Interviewer: The target is an ABC transporter substrate-binding protein from Budviciaceae.

Target sequence: MNKRLLMLFITLIFSISTVYAGEWPKEVTDVLGNKVVLKQKPKRVILASGYSFVALTFVEENPTDILVGWGSELKKLDVETYNLYLKTFPKLADLKVIGSGSGDELSTETILSLSPDLVIFEGWQAQRSQNLIALLNKSGIPVAFIDFYQSPLENTVPSIRVLGQLLDKEQKAEELISFYQTHMDKLTSRLNDPRIQSPSVLLHAYPGVWDCCWSSGSGGIGEYISLFKGLNVGAEKFPTANGGTLSLEYLIQKSPQVYIATGHSAVDPHKALPLGTSVDMAISQRQLKVLVEQKGINTFDAVKQGRVHGFWNYFSGSPFNIVGAEVMAKWLQPEVYQDIDPQKTMDELNQHFLPVTLTGTYWLTLQR

Starting minibinder: SVDDMTFYEQAKEYQENMKKFEALGLNIKTPEGRALFDRNLKLAYALSQDPGLMGLVDQFLDEVKKAN

In silico complex, binder last:
């Protein structure tokens, strides 16, 4: 290659690099493979799922500067976390509710009236909201997808990266990704340890809310059970579905070796398992004990051996799922993961990546 | 409205409606069956936003499709 051709190639490379730094328009490939073109940094963002707010605040320190509307999920279903953010961001009280992404349809009229320059959806909303998404695309409004719920092992890192790219917060996003990957690698690097066992596991969703017994399947939170070599009892019955109802008779016959119950702070504290922000450990301990003392459940090997746990449902929905993964690893493979400290990981996320500090009871092991 | 209900109320109504709907053979060709289907689809969407109940909508729709 002659010296003139090499000089032109080097100059072109440097020029391209300079042009790409902070340049608009920007193209972002979201977690569903859509190419999202942003003409400028978004200043009028709608969250089609209100719980995506928690994930957004891992990369966006000033969420109320850019948000113009959201779904109702955070306020309605995790009011303690909402109240915590409201203390730091009082403008959240005025953020326009666009409907719920789950129960009632999102209001097309309200969304359009807010003149958004970006609408962010969770992947689980894609099918239900397909007409709205088509209208937004036809109207020239950018639509992007994230996924912390359905396929967290595959999609958490790409979702953090997408949020960083969409919001011009790439450096913060990559710092969080590095933190996340470092902690996940500490877990996955030990999966060939000869002490690994294959315990049978029941992931019992919302005991005291459903008639016995809903179990999560192989997706979402269930991915961590499979990752850490657990034999998910729900996935045996529902290999293609994300969950379903298992009879108590079937579960008595299976006698799971590990029992994991889920909950959140909006459950009835006298019937179900409260977990999450501002929840007192004593309440969660009392309710978990009552739930596993029920006839039938009290015969499980897990209950006899003290392998009974509570797991905050909203470890899903954000990068907090790394704490959930660490907790699952320790419960399923206690000999392998003795040194893993999920509380330290949560403390570091709170201190370095969030504009607030989440405290409460997010997991527990039943005390004898 | 579904949005005015607590999570517990949503789950309770869904389960009560499913018992009635199953007794009708999940048949959406009658006014009563159609009303139960329409109501429980809304409840399933509300409940399925929760990762602990992921797949509820798909499971509900698949069961109704098989019956009709």
């Amino acid at each position: 290659m002659n010296k003139r051709l090499l000089m032109l190639f080097i100059t072109l490379i440097f020029s391209i690099s300079t042009v790409y730094a902070g340049e608009w328009p920007k193209e972002v490939t979201d977690v569903l493979g859509n190419k999202v073109v942003l003409k400028q940094k978004p200043k009028r963002v709608i969250l089609a799922s209100g719980y995506s707010f928690v994930a957004l605040t891992f990369v966006e320190e000033n969420p109320t500067d850019i948000l113009v509307g959201w779904g109702s999920e955070l306020k309605k279903l995790d009011v303690e976390t909402y109240n915590l953010y409201l203390k730091t961001f009082p403008k959240l009280a005025d953020l326009k509710v666009i409907g719920s992404g789950s129960g009632d349809e999102l209001s097309t009229e309200t969304i359009l009236s807010l003149s958004p320059d970006l609408v962010i959806f969770e992947g689980w909303q894609a099918q239900r909201s397909q007409n709205l998404i088509a209208l937004l695309n036809k109207s020239g409004i950018p639509v992007a997808f994230i996924d912390f719920y359905q396929s967290p092992l595959e999609n958490t890192v790409p979702s953090i990266r997408v949020l960083g790219q969409l919001l011009d917060k790439e450096q913060k996003a990559e710092e969080l990704i590095s933190f996340y990957q470092t902690h996940m690698d500490k877990l996955t690097s030990r999966l060939n340890d000869p002490r690994i066992q294959s315990p049978s596991v029941l992931l019992h969703a919302y005991p005291g809310v459903w008639d016995c017994c809903w179990s999560s399947g192989s997706g979402g939170i269930g991915e961590y059970i499979s990752l850490f070599k657990g034999l998910n009892v729900g996935a045996e019955k529902f290999p293609t579905a994300n969950g379903g109802t298992l009879s108590l008779e079937y579960l008595i016959q299976k006698s799971p070796q590990v029992y994991i119950a889920t909950g959140h702070s909006a459950v009835d504290p006298h019937k179900a398992l409260p977990l999450g922000t501002s929840v007192d450990m004593a309440i969660s301990q009392r309710q978990l004990k009552v739930l596993v003392e029920q006839k039938g459940i009290n015969t499980f090997d897990a209950v006899k051996q003290g392998r009974v746990h509570g797991f905050w449902n909203y470890f899903s929905g954000s990068p907090f799922n790394i704490v959930g993964a660490e907790v699952m690893a320790k419960w399923l493979q206690p000999e392998v993961y003795q040194d893993i400290d999920p509380q330290k990981t949560m403390d570091e996320l709170n201190q370095h990546f969030l504009p607030v500090t989440l405290t409460g009871t997010y997991w527990l092991t039943l005390q004898r | 409205s579904v949005d005015d209900m607590t999570f517990y109320e949503q789950a309770k109504e869904y389960q009560e409606n499913m018992k009635k709907f199953e007794a009708l053979g999940l048949n959406i060709k009658t006014p009563e069956g159609r009303a139960l289907f329409d109501r429980n689809l809304k409840l399933a969407y509300a409940l399925s936003q929760d990762p602990g109940l992921m797949g509820l909508v798909d499971q509900f729709l698949d069961e109704v499709k098989k019956a009709n």

Designer: The structures and binding outcomes here are all predictions, with no experimental measurements behind them.

Interviewer: What do the binder replacements D3L, F7W and Y8E do together?

Designer: The variant is predicted to bind far more weakly. Originally, loop residue D3 hydrogen-bonds to target K76 and S100. In helix 1, F7 rests against target Y206, V209 and H264, and Y8 against V209 and K271. The variant cannot be placed reliably, so its contacts offer no explanation.

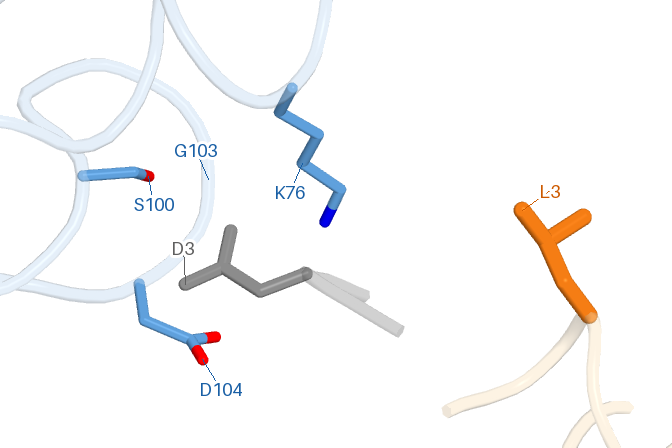
D3L is overlaid on the earlier pose near target K76, S100 and D104, with the old side chain gray, the new orange and the target blue. Dashes in these pictures mark polar contacts in a single prediction; the text counts only contacts that most of the models share.

Interviewer: What about Y8E with Y45F and M54D?

Designer: Predicted binding is about the same. E8 trades target K271 for V267 and D268, while F45 in helix 2 keeps the tyrosine's contacts with target S102 and R128. Loop residue 54 leaves target Y149 and Q150, only grazing the N242 region.

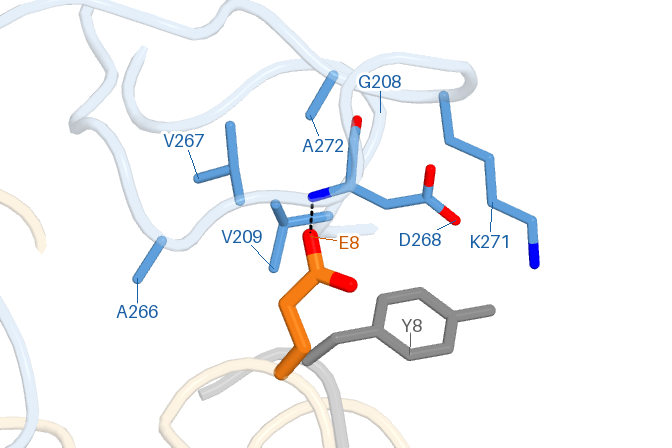
Y8E is shown with target V209, D268 and K271.

Interviewer: And P51I, in helix 2?

Designer: It makes little difference to predicted binding. Like proline, isoleucine lies against target Y149 and S316, and it also reaches I221. The starting design remains the current lead.

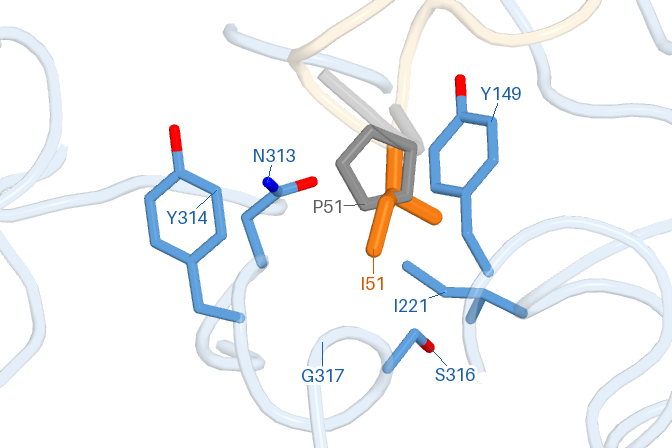
P51I appears beside target Y149, I221 and S316.

Interviewer: How does L47F fare in that helix?

Designer: This variant is predicted to bind more tightly and becomes the current lead. Both side chains contact target W210, but an aromatic ring may cover its indole better.

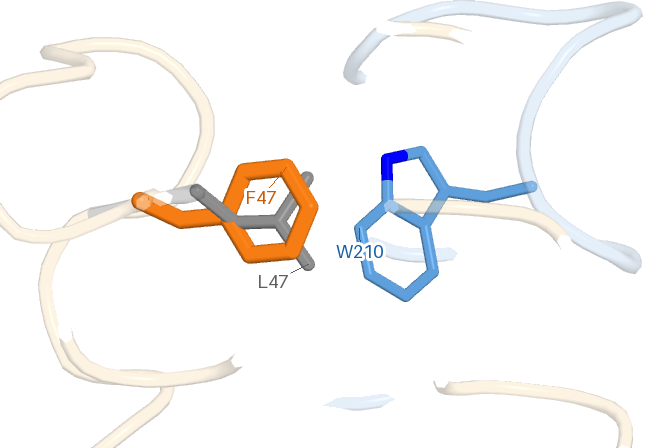
L47F is drawn with target W210.

Interviewer: What happens next door with A46V?

Designer: Tighter binding is predicted, so V46 joins F47 in the current lead. Alanine only brushes target S102, whereas valine forms a backbone-to-backbone hydrogen bond with it. The side chain presumably helps indirectly, by adjusting how the helix sits.

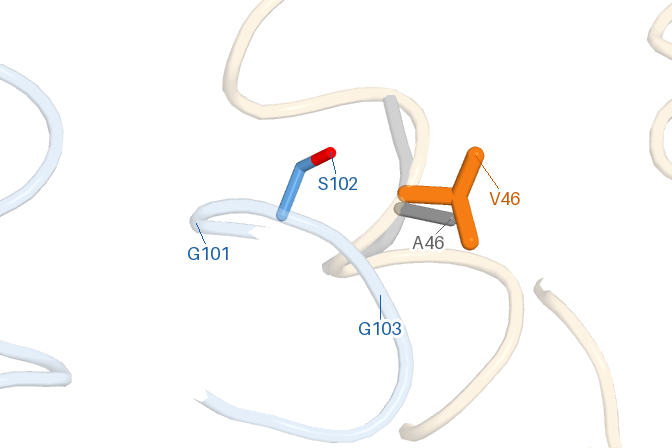
A46V is shown near target G101, S102 and G103.

Interviewer: And F7I?

Designer: It is predicted to bind more weakly and is set aside. In the current lead, F7 spans target L77, Y206, V209, H264 and V267. The smaller isoleucine retains only Y206 and V209, probably leaving this largely nonpolar patch underfilled.

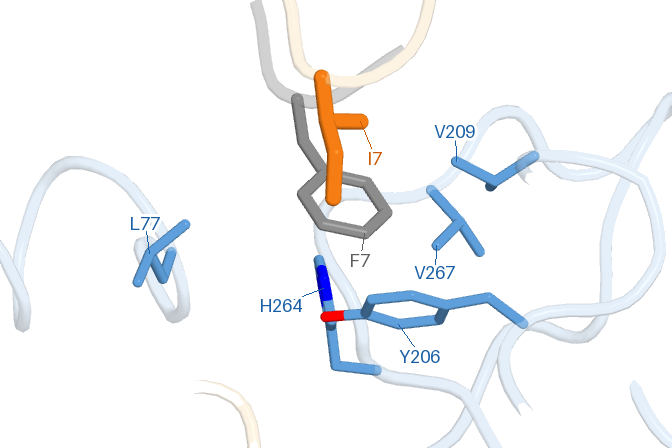
F7I appears among target L77, Y206, V209 and H264.

Interviewer: What does Y14G do in helix 1?

Designer: Predicted binding weakens, so Y14 stays. Its ring leans on target W210, while glycine makes no lasting contact. Glycine's flexibility may also loosen the helix.

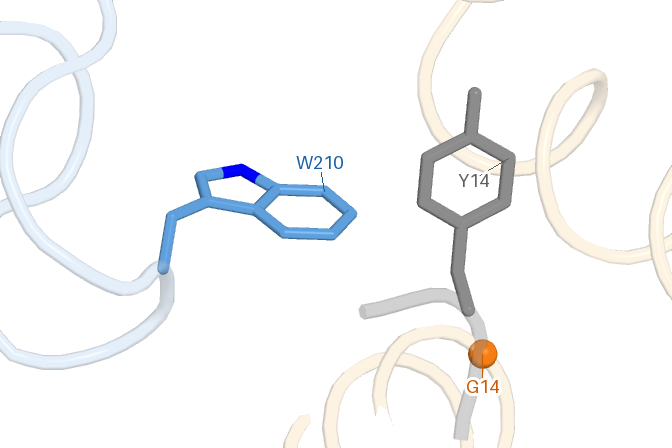
Y14G is shown beside target W210.

Interviewer: Suppose F7I comes with Q49Y and P51Y?

Designer: That combination is predicted to bind more tightly, and all three replacements enter the current lead. I7 again holds only target Y206 and V209. Position 49 in helix 2 keeps target W124 and exchanges S102 for Y149. Position 51 switches from target Y149, I221 and S316 to L77, Y206 and H264. Binder D3 also gains a salt bridge to target K76.

Y51 may fill the space F7 vacates, which would explain why I7 is tolerated here, but no single replacement can take the credit.

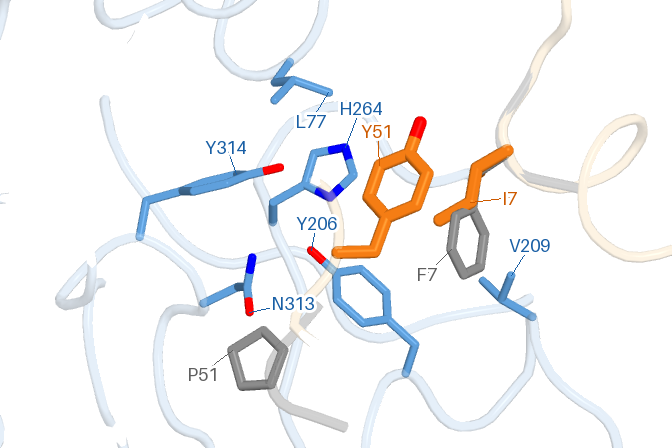
P51Y and F7I are shown near target L77, Y206 and H264, with the old binder overlaid on the new pose.

Interviewer: What comes of D3L, K42S and M54Q?

Designer: Predicted affinity is essentially unchanged, and none is kept. L3 gives up its salt bridge to target K76 but escapes the like charge of D104 and meets L77. S42 in helix 2 hydrogen-bonds to target G103 and R128, which lysine only skimmed. Q54 loses target Q150 and G219 but hydrogen-bonds to the Y149 backbone. Gains and losses may cancel.

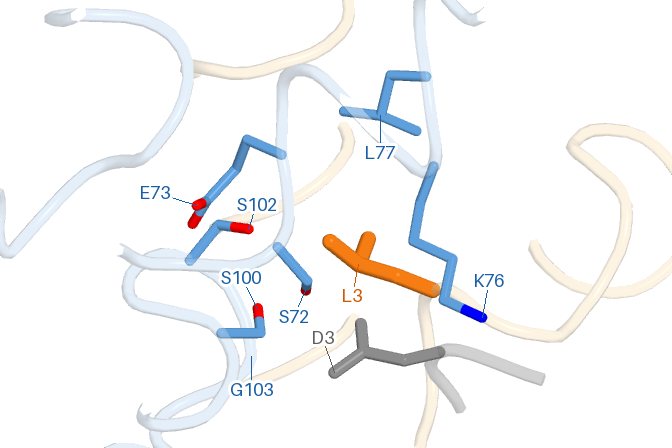
D3L is drawn with target E73, K76, L77 and S100.

Interviewer: And Y51W?

Designer: This variant is predicted to bind far more weakly, so Y51 stays. Tryptophan retains target L77, Y206 and H264, adding A266 and a backbone hydrogen bond to Y206. However, binder I7 loses target Y206. The larger ring may crowd its neighbor, though the contacts don't explain so large a drop.

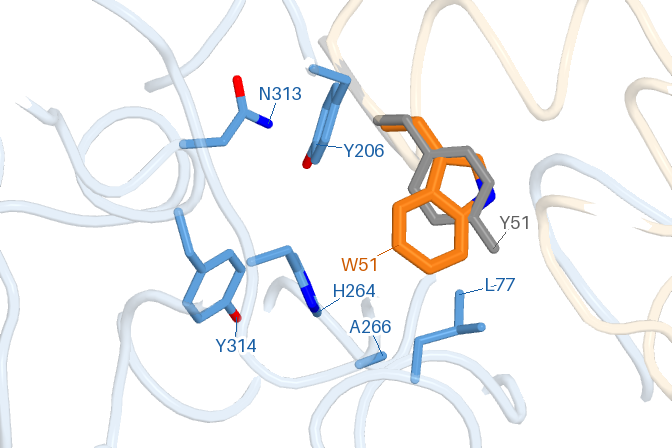
Y51W appears with target L77, Y206, H264 and A266.

Interviewer: How about Y8F?

Designer: Binding is predicted to hold steady. Phenylalanine loses the hydrogen bond to the target D268 backbone but keeps the packing and adds V267 and A272. The hydroxyl seems dispensable, though the current lead keeps Y8.

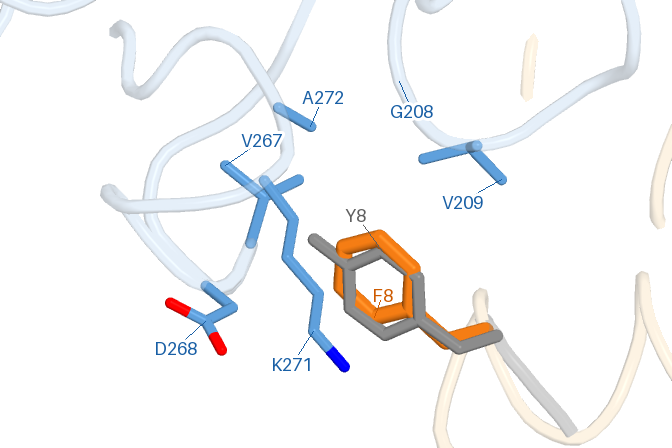
Y8F is shown among target V209, V267, D268 and K271.

Interviewer: And Y8E alone?

Designer: The variant is predicted to bind about as tightly and is not adopted. Glutamate preserves the hydrogen bond to the target D268 backbone while losing V209 and K271, suggesting that this position needs no ring.

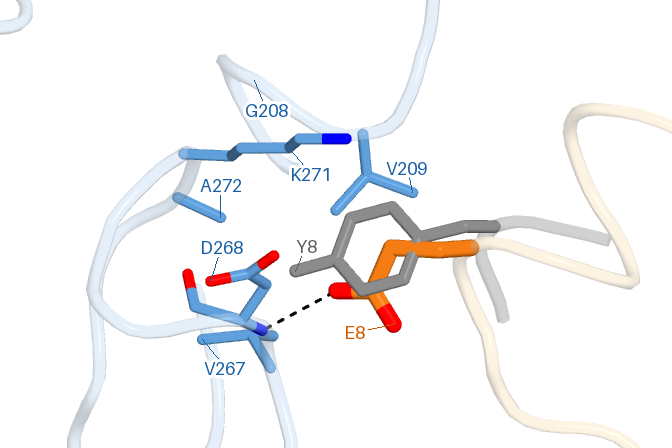
Y8E appears near target V209, D268 and K271.

Interviewer: What does G55K do in helix 3?

Designer: Weaker binding is predicted, so G55 remains. Glycine lies just within reach of target W214 and N242. Lysine settles against N242, but binder L56 loses target W210, and binder Y45 loses target S102. The added bulk may disturb the fit.

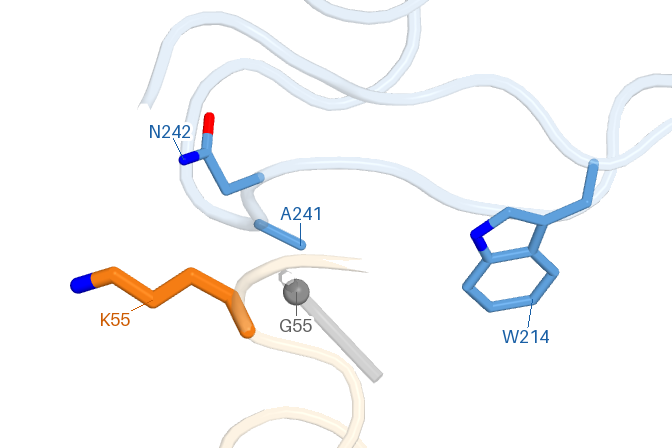
G55K is drawn with target W214, A241 and N242.

Interviewer: And I7W?

Designer: It is predicted to bind much more weakly. Tryptophan adds target L77 and H264 to isoleucine's contacts, but the binder shifts, and its S1 and V2 lose their hold on target G103 and D104. W7 plausibly competes with binder Y51 for space. The earlier W7 variant also fared badly without Y51, though it carried other replacements.

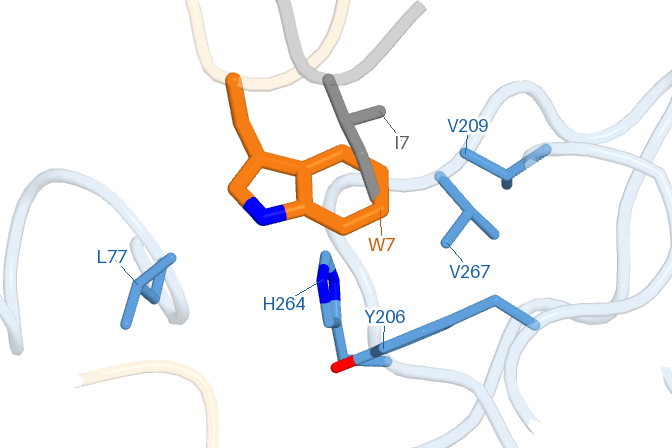
I7W is shown with target L77, Y206, V209 and H264.

Interviewer: Which design is best overall?

Designer: The one carrying F7I, A46V, L47F, Q49Y and P51Y. It is predicted to bind far more tightly than the start, with a confidently modelled interface.

Final sequence: SVDDMTIYEQAKEYQENMKKFEALGLNIKTPEGRALFDRNLKLAYVFSYDYGLMGLVDQFLDEVKKAN

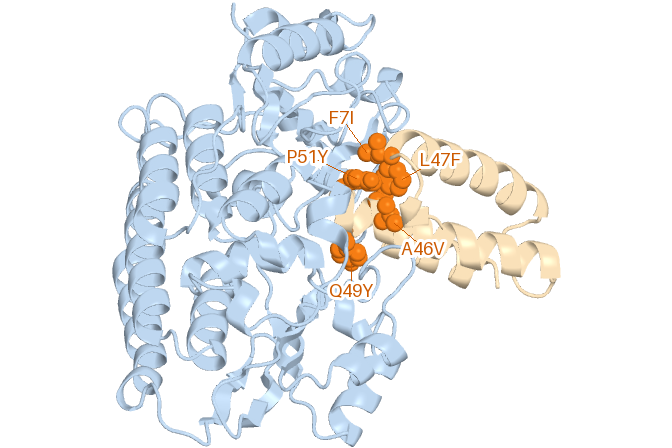
The final complex shows the target in pale blue, the binder in pale orange and the changed side chains as orange spheres.

Interviewer: What does this target want from a binder?

Designer: The predictions favor aromatic and aliphatic cover for target W210, from binder Y14, F47, L53 and L56, with the leucines also meeting target W214. Around target L77, Y206 and H264, size appears decisive: binder I7 and Y51 share that patch, in a combination that includes Y49 against target W124 and Y149. Valine is favored over alanine at binder position 46. Binder D3 and D50 form salt bridges to target K76, although D3 can be replaced alongside other changes, and binder position 8 accepts aromatic or acidic side chains.

The predictions argue against tryptophan at binder positions 7 and 51, glycine at 14, lysine at 55, and shrinking F7 without covering the surface it leaves.